# Designing a nanobody against an ABM domain-containing protein

The target is an ABM domain-containing protein from Burkholderiales.

Target sequence: MGTFEVPPAALDEVVALFRDRVVPAFSRHDGFLGYEAFTDRDSGCYVGLSFWASREALDASGDTAREARDEAAALGAVTVGTPRILALAFDSRLPLAGGG

Starting nanobody, numbered sequentially along the chain: QVQLAESGGGLVQAGGSLRLSCAASGRTFDVSAYGWFRQAPGKERDFVAGIWLSKNRKYYADSVKGRFTITRDNYKNTLYLQMDSLKPEDTAVYYCKGYISDDTTGTNTIVWGQGTLVTVSS

Backbone model:
């Protein structure tokens, strides 16, 4: 999980950067499972969640993640805190095991 | 440690041109990206243009696309903003910003210049 403060004038381009360059670059790594991005235009916030099959796969993507931060910085995006490594606790969109 | 100094601001008539400079000194090899920001009276500082050095990729706010051009002179460690077709709404203090990626923390170290005033008269 990565969080950025993004200038209002750059927010659409930061979204496009991740969608069009960073996610394809991640998808070339073994173990990449997907990506979700969230924004708050009022505050200029961007939160990206990358999903990985293992910690080893996540760690192997480090150079790609660093390049993503560097390119986002050229758009004026500033990282907030350190990236968080989280385990999925649940996802309500996933089917529950058979009835009960 | 990186220091940034802007120059080239001034008064110009609408439709005119100006070129801003940002001289970088110190450990400039560590800088991964540069940007230009501006702050109009009563407004917050906002993005104008940026450059990602390793790929030489350039970015522009919609309000300046086609009118402003960011460039860099590697030998002089100087960043430029060429501003053409200036409008009164471009009046602002313009700031240069530098970014150094910190792989240990996953964050950027930020450096700002002092700013240079650009006034566009109608």
């Amino acid at each position: 999980m990565g969080t950025f403060e993004v200038p209002p004038a750059a927010l659409d381009e930061v979204v496009a950067l991740f969608r069009d360059r960073v996610v394809p670059a991640f998808s070339r790594h073994d173990g990449f499972l997907g990506y979700e991005a969230f924004t708050d235009r009022d505050s200029g916030c961007y939160v990206g969640l990358s999903f990985w099959a293992s910690r080893e796969a996540l760690d192997a993507s480090g150079d790609t993640a660093r390049e993503a931060r560097d390119e986002a910085a050229a758009l004026g995006a500033v990282t907030v805190g350190t990236p968080r490594i989280l385990a999925l606790a649940f996802d309500s969109r996933l089917p529950l095991a058979g009835g009960g | 440690q990186v220091q940034l100094a802007e120059s080239g601001g001034g008064l110009v008539q609408a439709g005119g041109s100006l070129r801003l400079s940002c001289a970088a000194s110190g450990r400039t090899f560590d800088v991964s990206a540069y940007g230009w920001f501006r702050q109009a009276p009563g407004k917050e500082r906002d993005f104008v243009a940026g450059i990602w050095l390793s790929k030489n990729r350039k970015y522009y706010a919609d309000s300046v696309k086609g009118r402003f051009t960011i460039t860099r002179d590697n030998y002089k460690n100087t960043l430029y903003l060429q501003m053409d077709s200036l409008k009164p709404e471009d009046t602002a203090v313009y700031y240069c910003k530098g970014y150094i990626s910190d792989d240990t923390t996953g964050t950027n170290t930020i450096v700002w210049g002092q700013g240079t005033l650009v006034t566009v008269s109608s």

All structures and binding effects here are computed predictions, with no experimental measurements behind them.

## The binder's loops along the target helix

What happens with Y99W in the binder's CDR3?

Result: The mutation is predicted to be highly damaging, and the starting design remains the baseline. Y99 rests against A73 in a target helix, whereas the tryptophan variant cannot be placed on the target with confidence. The larger ring may not fit there.

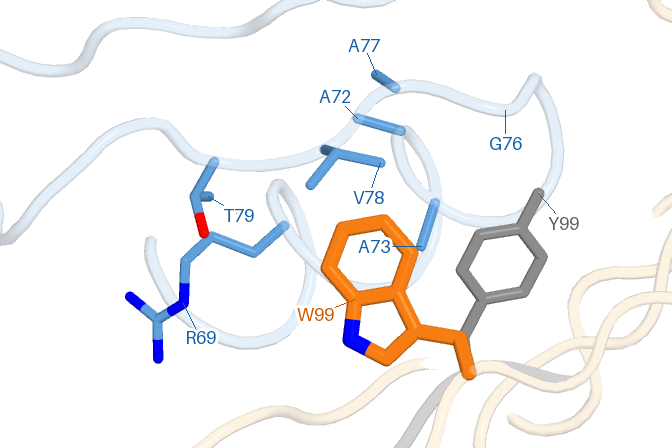
Y99W overlaid on the earlier pose near target A73, G76 and A77, with the old side chain gray, the new one orange and target residues blue. In every panel, a dashed line is a polar contact in that particular model; the text goes by what most predictions agree on, which may be fewer bonds.

How does Y99E fare at the same position?

Result: It is predicted to be tolerated, without enough benefit to be kept. Glutamate still touches target A73, and the binder's N108 gains a hydrogen bond to target R69. An aromatic ring therefore seems optional here.

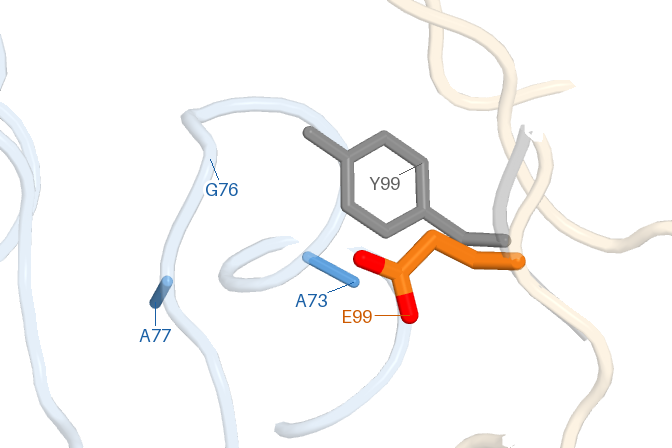
Y99E beside target A73, G76 and A77.

What do I51V and W52Y do together in CDR2?

Result: The variant is predicted to bind better and becomes the baseline. Position 51 only grazes target A74, before and after. W52 lies against target E67, D70 and E71, and the smaller tyrosine keeps D70 and E71. It may sit more comfortably on this acidic stretch, but the gain cannot be assigned to either mutation alone.

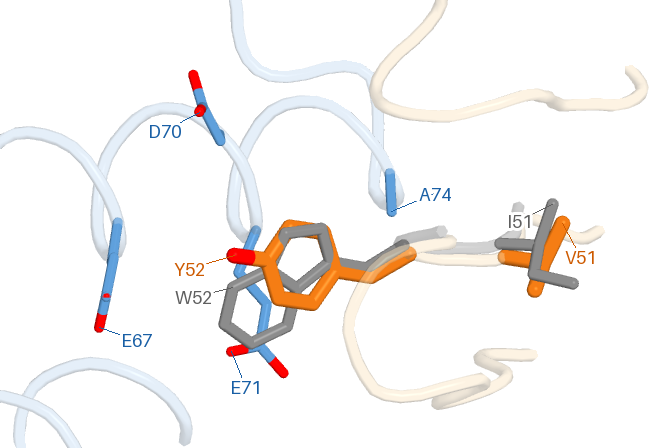
I51V and W52Y with target E67, D70, E71 and A74.

What is the effect of G106L in CDR3?

Result: Predicted binding is essentially unchanged, and glycine stays. Neither residue makes steady contact with the target, so the added hydrophobic side chain apparently has little to bury. Elsewhere, the binder's D46 loses contact with target A9.

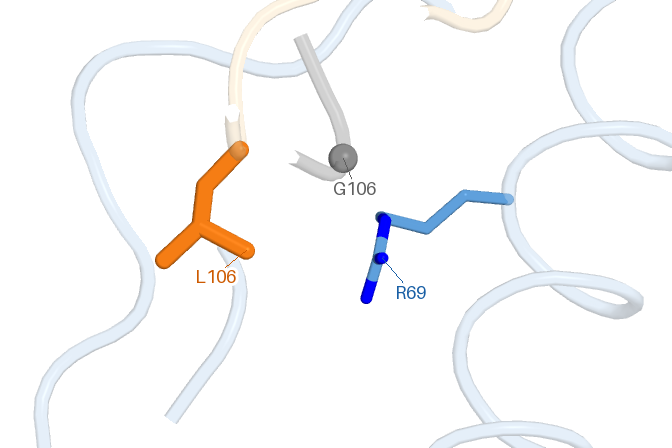
G106L near target R69.

How does the complex respond to S101F in CDR3?

Result: This mutation is predicted to destabilize the complex severely and is dropped. S101 forms a hydrogen bond with target D70, while the phenylalanine variant has no reliable docked arrangement. A bulky ring probably crowds the place where the loop approaches the helix.

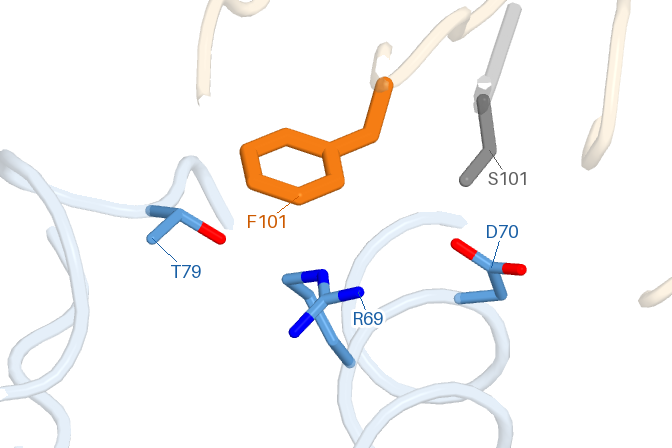
S101F with target R69, D70 and T79.

What follows from N56D in CDR2?

Result: The substitution is predicted to be neutral, so the baseline stands. Neither asparagine nor aspartate touches the target consistently, which may explain why the added negative charge matters so little.

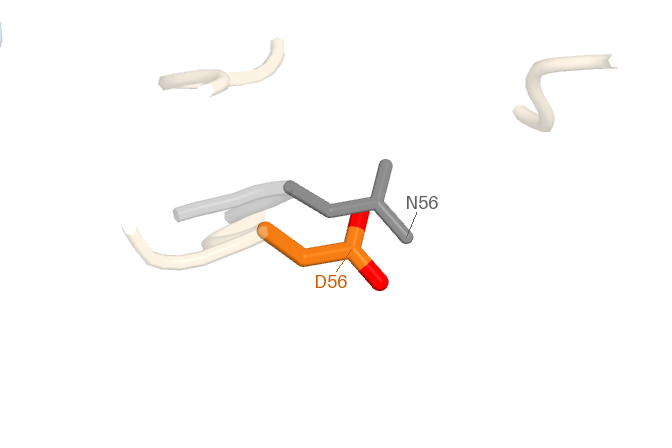
N56D, with no target residue close enough to be drawn.

How does S101G compare with the baseline?

Result: It is predicted to strengthen binding greatly and is carried forward. Glycine gives up the hydrogen bond to target D70 and only brushes R69 and D70. The binder also shifts elsewhere: Y99 forms a hydrogen bond with the backbone of target A73, F47 reaches target A74, F37 trades target G76 for P7, and D46 leaves target A9.

Together with S101F, this suggests that space or backbone freedom at position 101 is worth more than the serine's hydrogen bond.

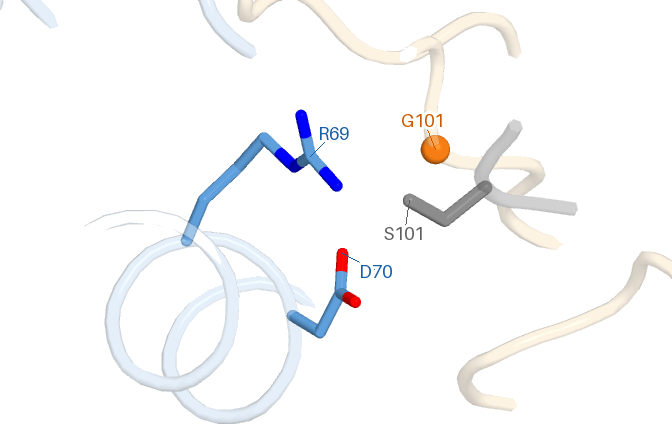
S101G next to target R69 and D70.

## CDR3 at the target loop, and CDR2 at the acidic patch

What do G106Q and N108D do together in CDR3?

Result: The pair is predicted to weaken binding and is not kept. In the baseline, G106 lightly touches target R69, T79 and P83, while N108 lies against target T79 and forms hydrogen bonds with it through side-chain and backbone groups. Neither replacement holds a steady contact, and the binder's A33 loses target A73. Detachment from T79 is a plausible cause, though this variant cannot separate the two mutations.

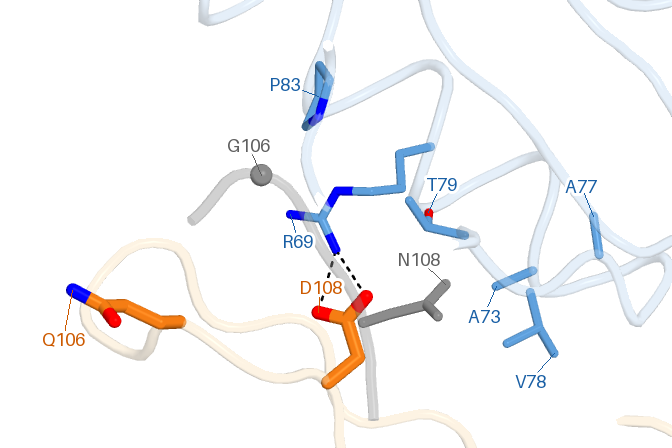
G106Q and N108D with target R69, V78, T79 and P83.

What happens with I110Y, further along CDR3?

Result: The mutation is predicted to be advantageous and joins the baseline. Both side chains rest on V78 in the target loop, but the broad ring may cover this hydrophobic residue better. The binder's N108 also gains a hydrogen bond to the backbone of target A77, while Y99 loses its bond to the backbone of target A73.

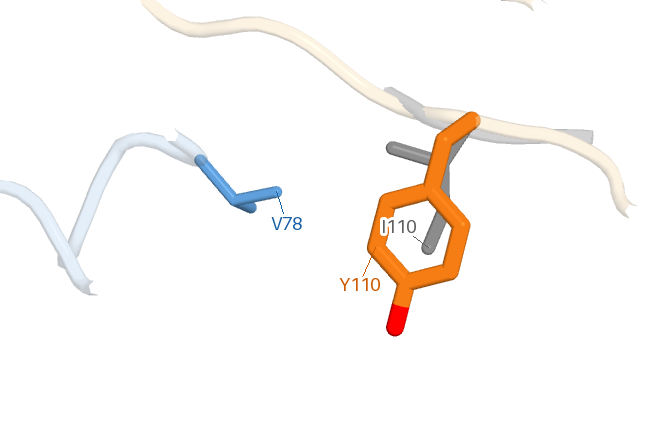
I110Y against target V78.

What is the effect of Y52F in CDR2?

Result: The variant is predicted to bind about as well, and tyrosine is retained. Phenylalanine keeps the contacts with target D70 and E71 and adds E67, while the binder's K55 forms a salt bridge with E67. These additions bring no clear benefit, but the hydroxyl appears dispensable as long as the ring remains.

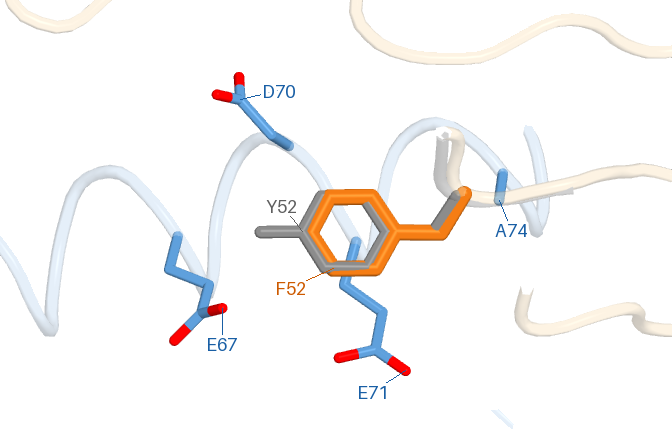
Y52F with target E67, D70, E71 and A74.

How does N108F fare in CDR3?

Result: Binding is predicted to weaken sharply, so N108 stays. Asparagine forms hydrogen bonds with target T79 and the backbone of A77, and also touches V78. Phenylalanine leans on target R69 and T79 without any of those bonds. The binder's D102 and T107 lose their backbone hydrogen bonds to R69 as well. Hydrophobic contact seems a poor substitute for a polar network that probably holds CDR3 in position.

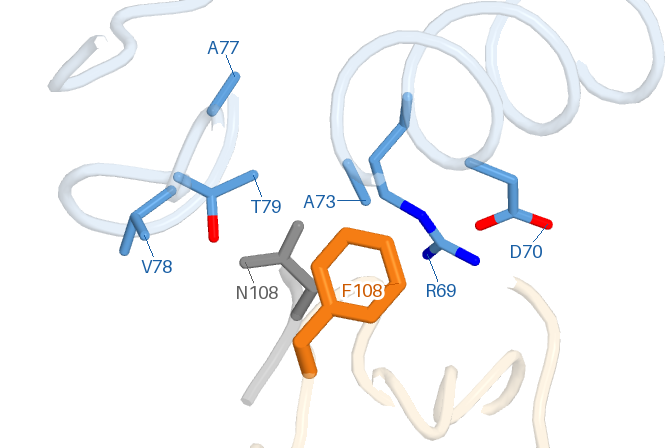
N108F among target R69, A77, V78 and T79.

What follows from Y52D in CDR2?

Result: It is predicted to be very damaging and is discarded. Tyrosine covers target D70 and E71, whereas aspartate touches only E71 and brings a negative charge close to it. The binder's Y59 also stops packing against E71. Repulsion and the missing ring probably outweigh a new hydrogen bond from binder S32 to target D70 and a new salt bridge from binder D103 to target R66.

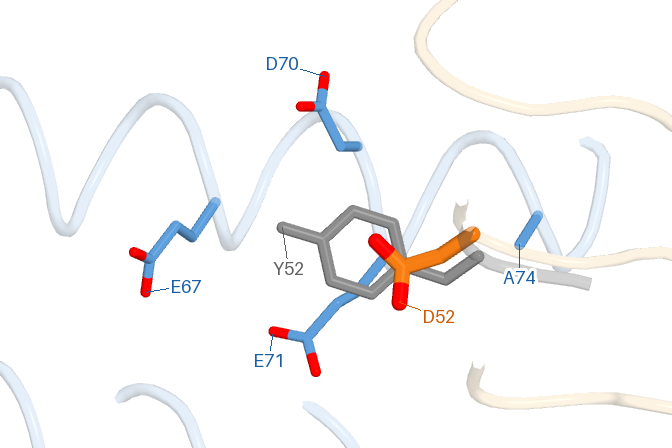
Y52D with target E67, D70 and E71.

What does N108D do on its own?

Result: The complex is predicted to be strongly destabilized, and the baseline is unchanged. Aspartate leaves target A77, V78 and T79 and forms a salt bridge with target R66 instead. The binder's A33 and Y99 lose target A73 and G76, respectively.

Aspartate is close to asparagine in shape, but its side chain cannot donate a hydrogen bond. Phenylalanine cannot either, so the amide is probably what suits this stretch of exposed target backbone. N108D may also account for the loss seen when it is paired with G106Q, although that comparison uses an earlier baseline.

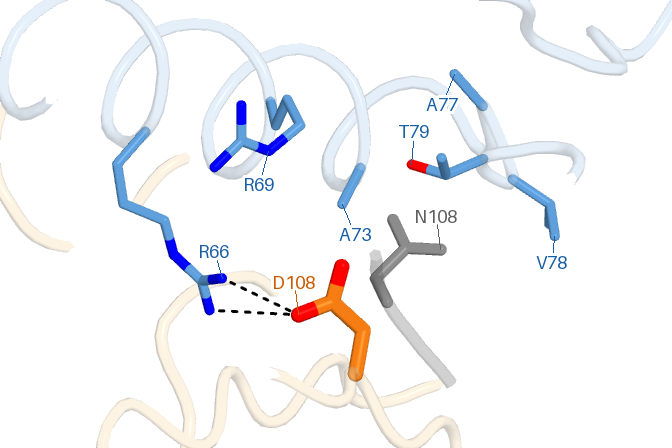
N108D with target R66, R69, A77 and T79.

## Around the rim of the interface

What happens with K97A at the base of CDR3?

Result: The variant is predicted to bind much worse, so lysine is kept. K97 makes only glancing contact with target V78, and alanine has no steady contact. The binder's F37 and Y110 both gain contact with target G76. These small changes do not explain so large a loss; the lysine may help support the shape of CDR3.

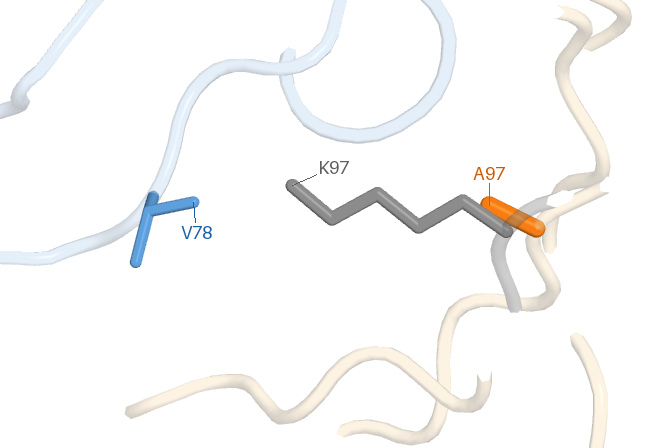
K97A near target V78.

How does G106L fare on the present baseline?

Result: It is predicted to be tolerated, with no clear gain, and is not adopted. Glycine skims target R69, T79 and P83, while leucine now settles against A65, R66 and P83. The binder's S32 adds a hydrogen bond to target D70. Since leucine is neutral both with and without target contacts, packing at this position seems to contribute little.

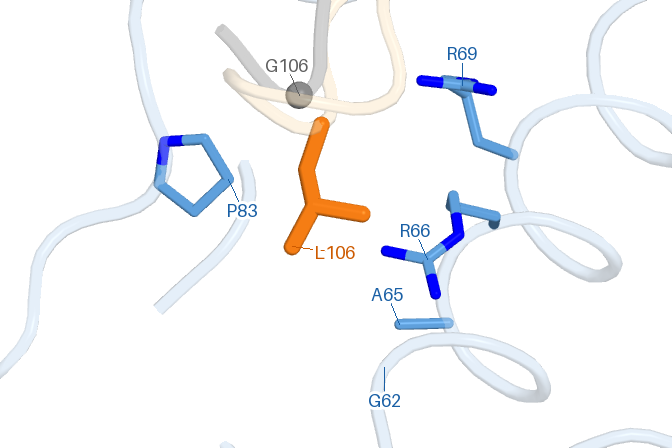
G106L with target A65, R66, R69 and P83.

What do S32F in CDR1 and R57K in CDR2 do together?

Result: The combination is predicted to weaken binding severely, and neither mutation is kept. S32 sits against target D70. R57 forms a salt bridge with target E71 and lies against target R21 despite their like charges. The variant yields no trustworthy model of the complex. Phenylalanine might crowd D70, or lysine might bridge to E71 less well, but their effects cannot be separated.

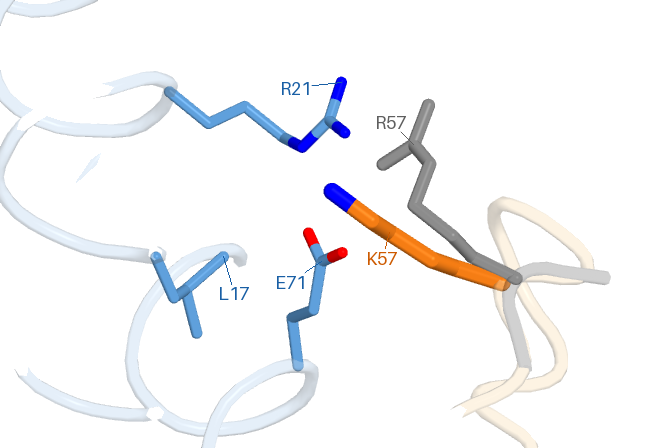
R57K overlaid on the earlier pose, with target L17, R21 and E71.

What is the effect of L53V in CDR2?

Result: Predicted binding hardly changes, and leucine remains. Neither side chain has a lasting contact with the target, so shortening it probably leaves the interface undisturbed.

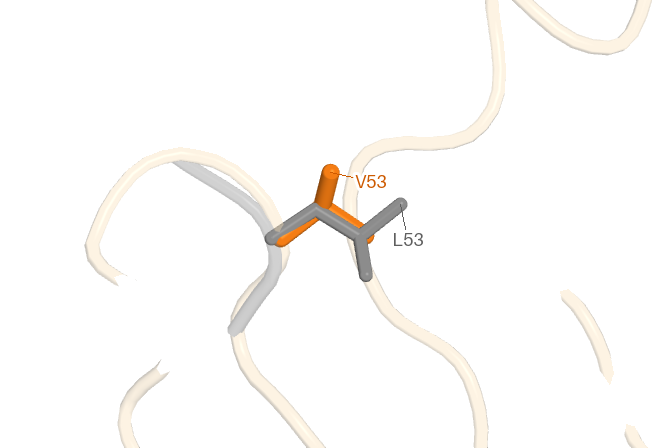
L53V, with no target residue near enough to be shown.

How do Y99V and D103N fare together in CDR3?

Result: They are predicted to destabilize the complex greatly and are not carried forward. Y99 touches target A73 and G76, but valine keeps only A73. D103 rests on target R66 and forms a salt bridge with R69; asparagine instead makes a backbone hydrogen bond to R69 and a hydrogen bond to target D70. The binder's A33 and Y59 lose target A73 and A74, respectively.

Losing the charge pair could matter, as could the short, branched valine. The earlier tolerance of Y99E cautions against blaming the missing ring alone.

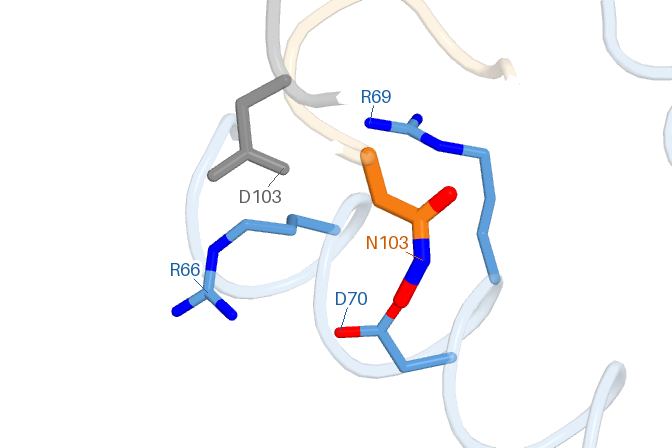
D103N with target R66, R69 and D70.

## What this target wants from a binder

The best design carries I51V, W52Y, S101G and I110Y. It is predicted to bind far better than the starting nanobody, and its interface is modelled with confidence.

Best design: QVQLAESGGGLVQAGGSLRLSCAASGRTFDVSAYGWFRQAPGKERDFVAGVYLSKNRKYYADSVKGRFTITRDNYKNTLYLQMDSLKPEDTAVYYCKGYIGDDTTGTNTYVWGQGTLVTVSS

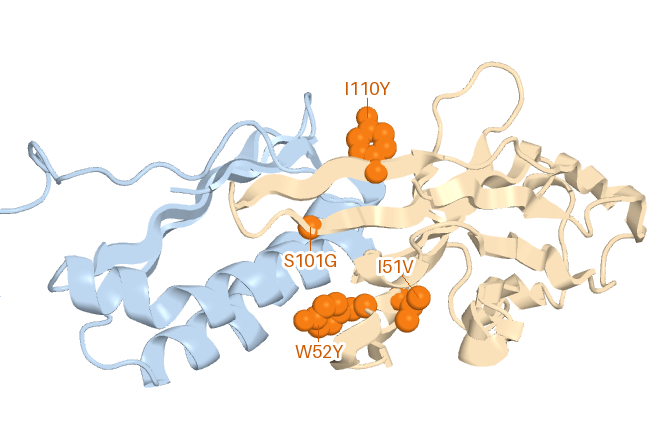
The whole final complex, with the target pale blue, the binder pale orange and side chains that differ from the start shown as orange spheres.

Along the target helix, the predictions favor an uncharged aromatic ring at binder position 52, either tyrosine or phenylalanine, over target D70 and E71. They favor glycine at binder position 101, close to target R69 and D70. Binder position 99, against target A73, accepts tyrosine or, on the starting design, glutamate.

At the target loop, the predictions favor asparagine at binder position 108 for its hydrogen bonds to A77 and T79, tyrosine at 110 over V78, and lysine at 97.

The modelled interface also relies on contacts never tested by a single mutation. Binder F37, F47 and Y59 provide aromatic cover for a largely hydrophobic patch of target P7, A10, A74 and L75. Binder R57, K65 and D103 form salt bridges with target E71, E13 and R69, respectively. The changes tried at binder positions 53, 56 and 106 offer little on their own.

In the binder, the predictions argue against tryptophan at 99, a bulky ring at 101, a negative charge at 52, alanine at 97 and the pairs S32F with R57K and Y99V with D103N. They also disfavor replacing the amide at 108, even in exchange for a new salt bridge.